# A nanobody against the helical face of a NinB family recombinase

The surface covered by this nanobody, on a NinB family recombinase from Enterobacterales, was built mainly from helices and an adjoining loop. It combined a patch of aliphatic and aromatic side chains with a border of polar, often acidic residues. All structures and binding outcomes here were computed, and none was checked by experiment.

Target sequence: MSMNKDGIRLHKSNFYAIGQQIQPMLESGDCYRLIIKPWKDKRSLSQNSLLWMWNSDVASAVNHHSESKLTEEDLHEFLKDMFCPAKPVTVLGETKMVKSTKLLDTEEMTFYLRRIEVWCAERGIKLRIPANSEYHSKGHDHV

Starting nanobody: QVQLQESGGGLVQPGGSLRLSCAASGTQLSKQIMGWYRQAPGKERELVASILGAGFPAYAESVEGRFTISRDNVKNTLYLQMNSLKPEDTAMYYCRDIQTNSWGQGTQVTVSS

Predicted starting complex, target first:
Amino acid sequence: MSMNKDGIRLHKSNFYAIGQQIQPMLESGDCYRLIIKPWKDKRSLSQNSLLWMWNSDVASAVNHHSESKLTEEDLHEFLKDMFCPAKPVTVLGETKMVKSTKLLDTEEMTFYLRRIEVWCAERGIKLRIPANSEYHSKGHDHV
Amino acid sequence: QVQLQESGGGLVQPGGSLRLSCAASGTQLSKQIMGWYRQAPGKERELVASILGAGFPAYAESVEGRFTISRDNVKNTLYLQMNSLKPEDTAMYYCRDIQTNSWGQGTQVTVSS
Repeated sequence: MSMNKDGIRLHKSNFYAIGQQIQPMLESGDCYRLIIKPWKDKRSLSQNSLLWMWNSDVASAVNHHSESKLTEEDLHEFLKDMFCPAKPVTVLGETKMVKSTKLLDTEEMTFYLRRIEVWCAERGIKLRIPANSEYHSKGHDHV
Repeated sequence: QVQLQESGGGLVQPGGSLRLSCAASGTQLSKQIMGWYRQAPGKERELVASILGAGFPAYAESVEGRFTISRDNVKNTLYLQMNSLKPEDTAMYYCRDIQTNSWGQGTQVTVSS
């Protein structure tokens, strides 16, 4: 079995099929290292780049008007706290509500970004929207 | 070490007002993202209001128009002015420095006729 540098997308819908691909490798008695990382697709990468650009834009605007030296990571936490929907996550039989942009699908991420855009517009914070972005602001529908 | 001390809670009738205070030490509030949170019995702790730097407040939808977050940089104190209080606002209220994840011990607000 050839291991792709980009990996194999793992989801509950294909778990059994992936298991069938791995099982013959284990029959030899050899040991393997399995690395599982969160999956990111092109939509997620494009939206994630814009999200971090906006975290930086908000930090810059706030820092310009104050003594603060907020980082984009600080704004990430603040904006999640304000606008990211909480989702249930079960670990070791316990379910807790977590606010993480990594748990958002494409539509949820778009909605999250739109809430940030509205909040910023009401406060005069300018957000960059690159022409090659998949995000569609109402003001950018004609570019 | 960041230390946060809330005060100003109490019992108030519906429609009344309270002003909460959060005295801070070990940090300068003007440099932080500060927030007020509340937790009603049996419910998750929820964000009520935040303020970034000198002048960027944000509010939960349930309190917008009724609550006002502010701070006094000279006294290094965060405030929450709560007007038009409703029984649903009954909760323990906490001050938080989001960047250090530091919390106060809370002040009780009870809205009851």

Residues are numbered sequentially along each chain, without an antibody numbering scheme. At the start, the binder's CDR2 lay across target V62, L75, F78, M82 and W119, while CDR1 reached the target loop carrying E67, S68 and L70. CDR3 and two framework residues met an acidic edge that included target D74 and D81. Each step mutated the parent sequence, meaning the best design up to that point.

## The borders of the patch

Step 1 combined P57A in CDR2 with I98K in CDR3, and predicted affinity increased. Binder I98 had only grazed target E77 and D81, whereas the lysine lay against E77 and formed a salt bridge with D81, a natural fit for an acidic edge. Binder A57 kept the backbone hydrogen bond to target R123 and added one to W119, perhaps because alanine, unlike proline, has a free backbone NH. Elsewhere, binder A54 gained contact with target H65, L52 lost contact with W119, and Q99 lost its hydrogen bond to D74. Neither mutation could be credited alone, and both entered the parent sequence.

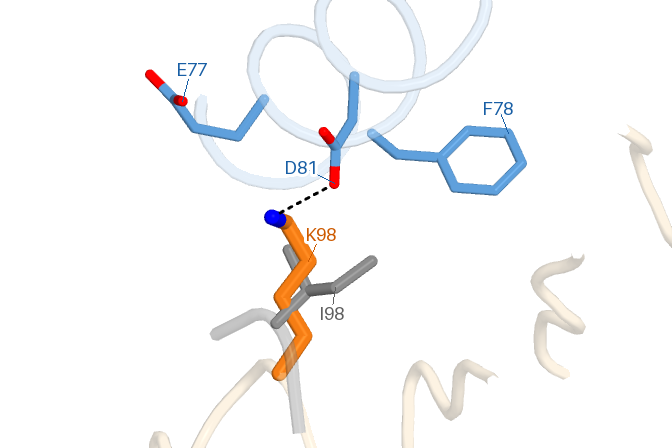
I98K near target E77, F78 and D81, with the old side chain in gray, the new one in orange and target residues in blue. The close-ups each come from a single predicted structure, whose polar contacts are dashed; the text counts only contacts that most of the models share.

With K31I in CDR1, step 2, computed binding went down sharply. The lysine had brushed target E67 and S68, and the isoleucine merely brushed L70. Binder L52 gained target L75, but A54 lost H65 and K98 lost E77. These small shifts hardly explained so large a drop, though a positive charge may suit the neighborhood of E67. K31 stayed.

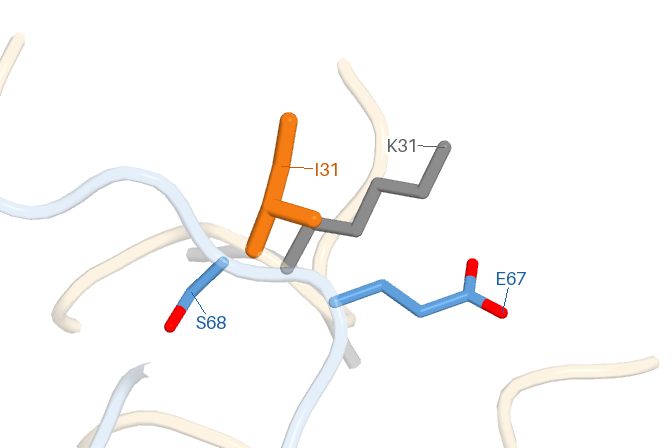
K31I beside target E67 and S68.

## CDR2 over the hydrophobic face

Step 3, L52W, was expected to be a much weaker binder. The binder's leucine had rested on target V62 and F78, and with tryptophan the complex could not be modelled reliably. The rigid indole was probably too bulky for that spot, and leucine was retained.

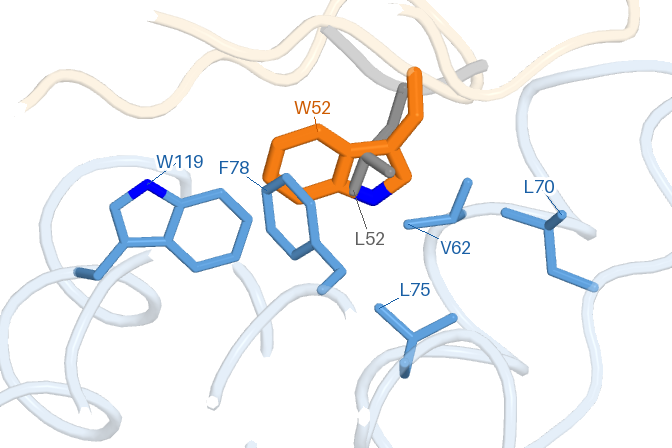
L52W laid onto the parent's pose, among target V62, L70, L75, F78 and W119.

Predicted affinity increased in step 4 with A54G. Binder A54 had leaned on target H65, while the glycine only skimmed H65 and S66, and binder L52 picked up contact with target L75. Losing the methyl group, or gaining backbone freedom, may have let the loop settle more closely on the hydrophobic face. G54 was carried forward.

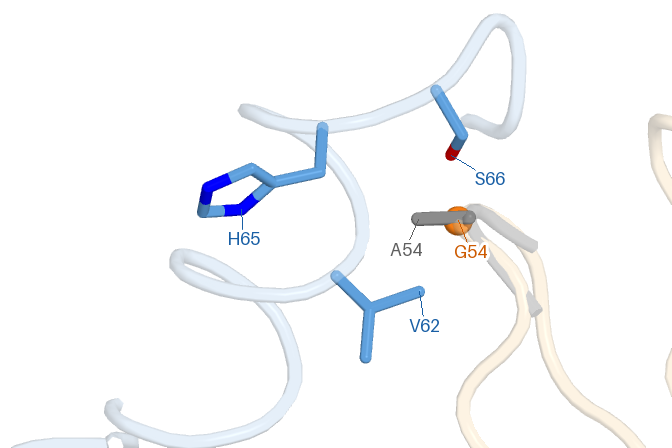
A54G with target V62, H65 and S66.

Step 5 introduced A58V, and computed binding fell steeply. The binder's alanine had fitted against target M82 and W119, but the valine variant yielded no trustworthy placement. Even two extra methyl groups seemed more than this site could comfortably take, and the parent sequence kept A58.

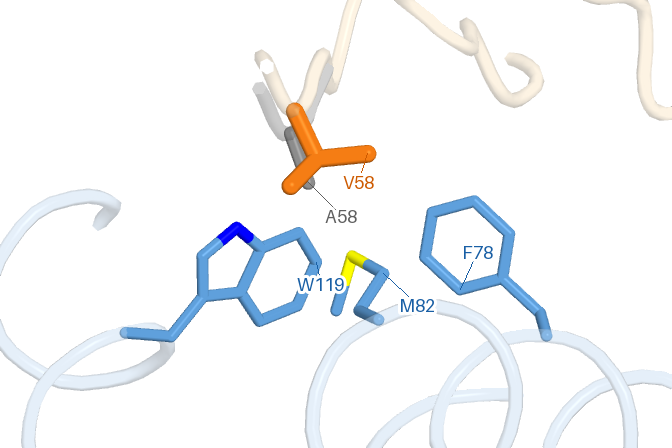
A58V with target F78, M82 and W119.

G53P, in step 6, gave a design expected to be a stronger binder. Glycine had made only glancing contact with target V62, S66 and S68, whereas the proline ring sat against V62, S68 and L70. It plausibly added nonpolar surface while stiffening the binder loop. A hydrogen bond from binder S30 to target E67 was lost, but P53 joined the parent sequence.

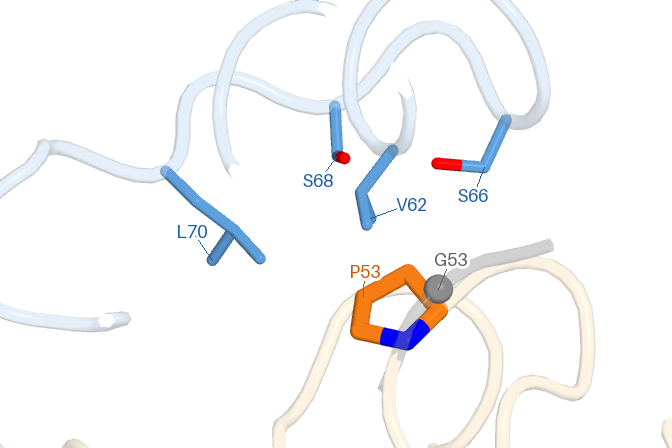
G53P among target V62, S66, S68 and L70.

Step 7 paired G54S with A58V, and predicted affinity decreased greatly. Binder S54 touched target V62, in place of glycine's light contact with H65 and S66, and V58 added target F78 to the M82 and W119 contacts of alanine. More contact therefore did not mean a better predicted fit. Valine had already been damaging alone, so the serine's share remained unknown, and neither mutation was kept.

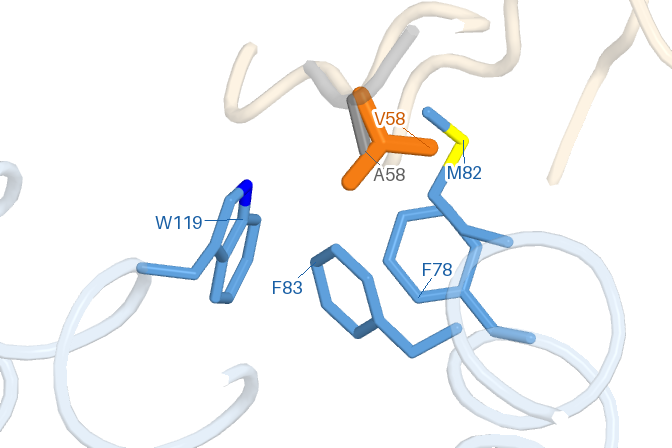
A58V with target F78, M82, F83 and W119.

For I33R/F56N, step 8, computed binding went far down. Binder I33 had covered target L70, D74 and F78, and F56 had spread over V62, H65, W119, R123 and I125. No dependable pose emerged for the variant. Replacing two hydrophobic side chains with a charged and a polar one presumably removed much of the packing, although their effects could not be separated. Both were rejected.

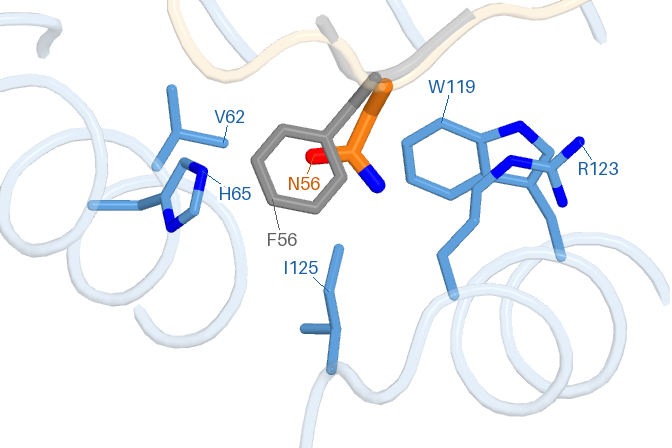
F56N laid onto the parent's pose, with target V62, H65, W119, R123 and I125.

The P53S variant of step 9 was expected to be a far weaker binder. Serine formed a hydrogen bond to target S68 but gave up proline's packing against V62, S68 and L70. Since proline had also outperformed glycine, its nonpolar ring or its restrained backbone appeared to be worth more than a polar bond here. P53 remained.

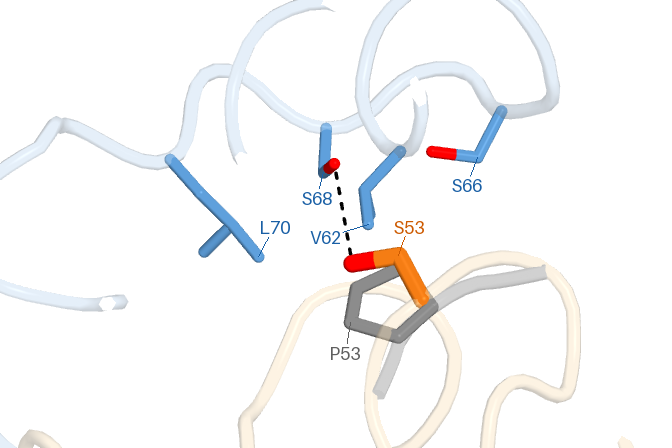
P53S among target V62, S66, S68 and L70.

## Around target F78 and M82

Step 10 made I33G, and predicted affinity decreased. Without a side chain, this CDR1 position no longer held target L70, D74 and F78. Binder K98 gained contact with F78 and Q99 with L70, which may have cushioned the loss without making up for it. The isoleucine was kept.

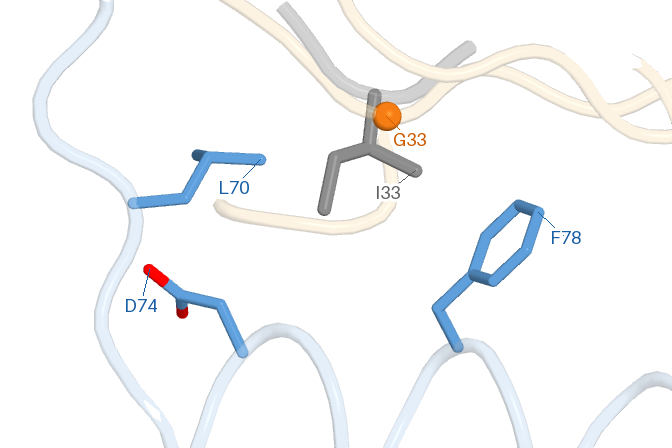
I33G facing target L70, D74 and F78.

Computed binding dropped heavily with I51K/A58R in step 11. Binder I51 had just reached target F78, and the lysine made no lasting contact. Binder R58 lay on target M82 and F83 instead of M82 and W119, bringing its positive charge close to target R115. Although binder K31 gained target S68, CDR2 loosened: L52 lost V62, F56 lost H65, and A57 lost its backbone bond to W119. Crowding and repulsion at position 58 were plausible causes, but I51K may also have disturbed the loop. The pair was discarded.

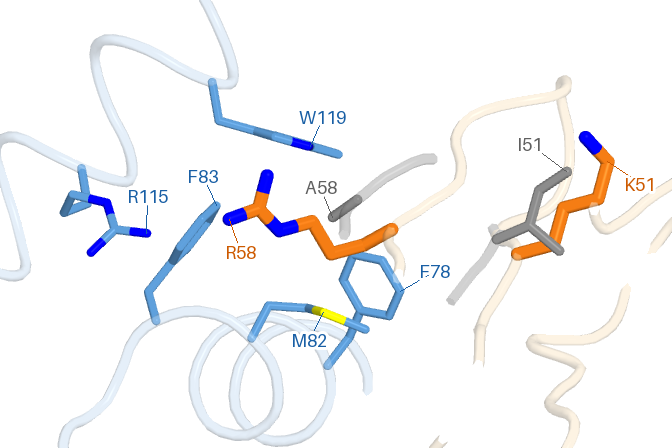
A58R and I51K with target F78, M82, F83, R115 and W119.

Step 12, A58D/Y59L, also produced a large decrease in predicted affinity. Binder D58 looked well matched, keeping the contacts with target M82 and W119 while adding a hydrogen bond to W119 and a salt bridge with R123. Binder Y37 also gained packing against target D81. However, A57 again lost its backbone bond to W119, and L59 lacked the tyrosine's faint contact with target M82. Partly burying a carboxylate may have cost more than the new bonds repaid, though Y59L could have contributed. The parent sequence was unchanged.

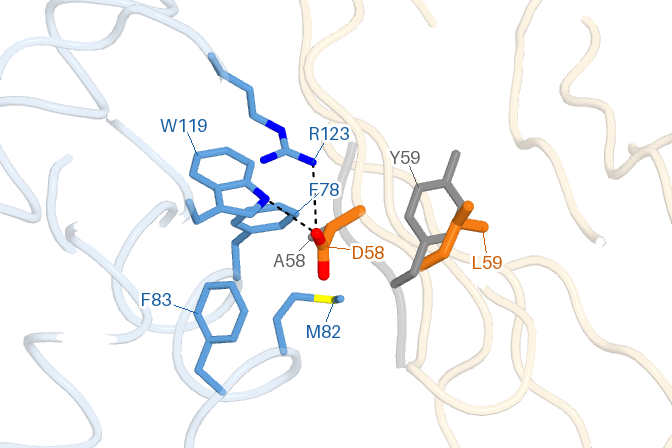
A58D and Y59L with target F78, M82, F83, W119 and R123.

## The V62 side of the patch and the acidic edge

L52Y/F56W, step 13, was expected to be a much weaker binder. In the parent sequence, L52 met target V62, L75 and F78, and F56 reached from V62 and H65 to W119, R123 and I125. With both enlarged, the binder could not be placed with any certainty. Overfilling was a likely reason, as with L52W, but F56W could not be judged separately. Neither was adopted.

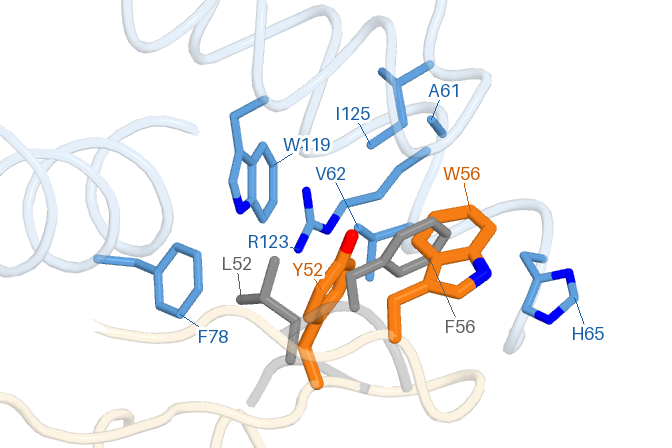
F56W and L52Y with target A61, V62, H65, F78, W119, R123 and I125.

In step 14, L52D sent computed binding sharply down. Leucine's contacts with target V62, L75 and F78 gave way to an unreliable model. Aspartate is no larger than leucine, so the probable fault was a charge facing hydrophobic side chains. L52 was left in place.

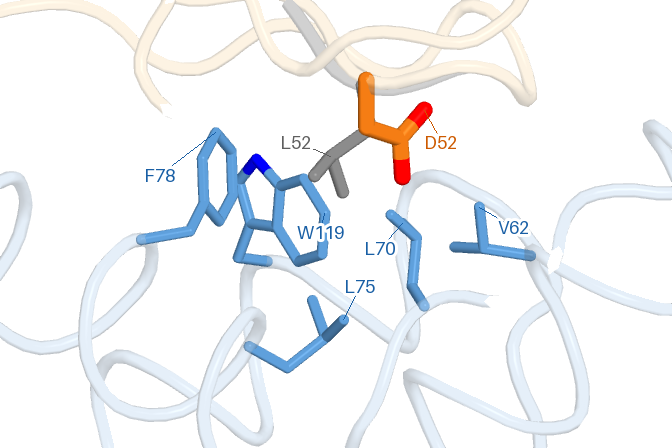
L52D laid onto the parent's pose, among target V62, L70, L75, F78 and W119.

Step 15 made R96S in CDR3, and predicted affinity was essentially unchanged. Binder R96 had formed a salt bridge with target D81 in the starting design but by now scarcely reached it, and serine made no consistent contact. With binder K98 paired to D81, the arginine may have become redundant. The parent sequence nevertheless kept R96.

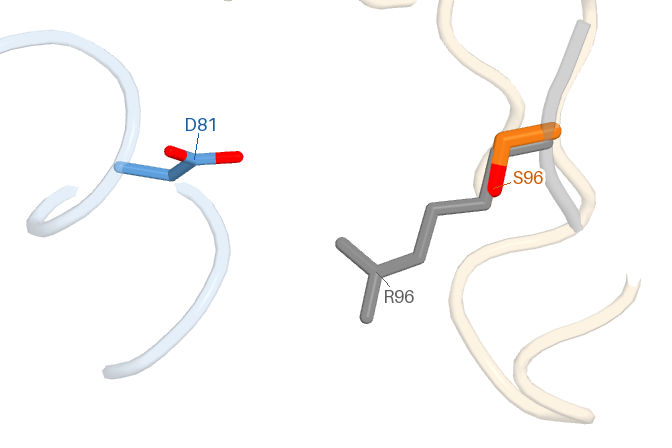
R96S near target D81.

Predicted affinity decreased markedly for L52M/P53R in step 16. The original pair had together covered target V62, S68, L70, L75 and F78, and the variant gave no credible pose. Methionine preserves hydrophobicity but changes shape, while arginine replaces a compact ring with a long charged chain. Either could have been responsible, and both were dropped.

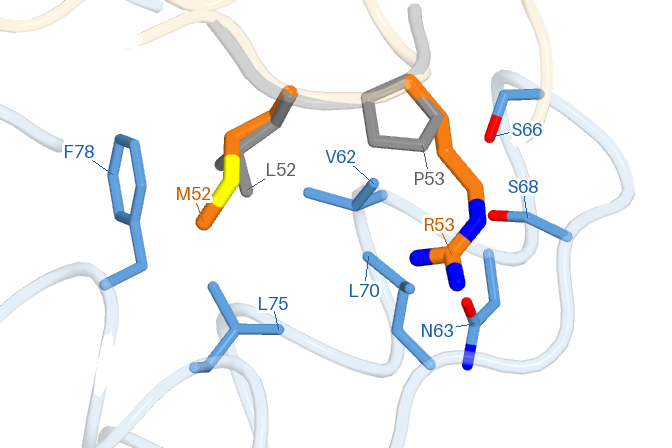
L52M and P53R laid onto the parent's pose, with target V62, N63, S66, S68, L70, L75 and F78.

Step 17, L52F, was expected to be a far weaker binder as well. Once again, removing the leucine that sat on target V62, L75 and F78 left the placement uncertain. Hydrophobicity alone was evidently insufficient, and the site seemed to need leucine's size and branched shape. The mutation was not kept.

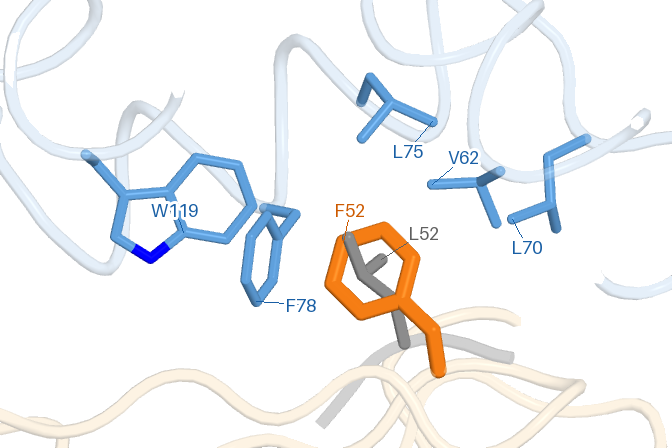
L52F among target V62, L70, L75, F78 and W119.

## The interface as a whole

The best design came from step 6 and carried G53P/A54G/P57A/I98K. Its predicted affinity was far higher than that of the starting nanobody, and its interface was modelled with confidence.

Final nanobody: QVQLQESGGGLVQPGGSLRLSCAASGTQLSKQIMGWYRQAPGKERELVASILPGGFAAYAESVEGRFTISRDNVKNTLYLQMNSLKPEDTAMYYCRDKQTNSWGQGTQVTVSS

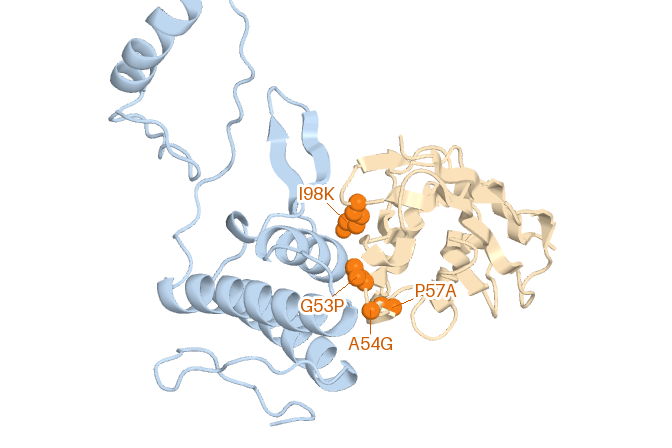
The final complex, with the target in pale blue, the binder in pale orange and side chains that differ from the start as orange spheres.

The predictions favored a closely fitted, largely nonpolar CDR2. That meant leucine at binder position 52 against target V62, L75 and F78, proline at 53 against V62, S68 and L70, glycine at 54, and a small alanine at 58 against M82 and W119. Binder F56 spanned the surface from target V62 to I125, though it was never mutated alone, and the backbone of A57 bonded to W119 and R123. In CDR1, isoleucine at 33 covered target L70 and F78.

At the borders, the predictions favored lysine at binder position 31, which in the final model bonded to the backbone of target S66 and E67. The best design also had lysine at 98, joining framework Y37 at target D81, while R96 appeared dispensable. They disfavored aromatic or acidic residues at 52, serine at 53, removal of the side chain at 33, and every variant with something larger than alanine at 58. On the hydrophobic face, new polar bonds did not rescue variants that disturbed the modelled fit.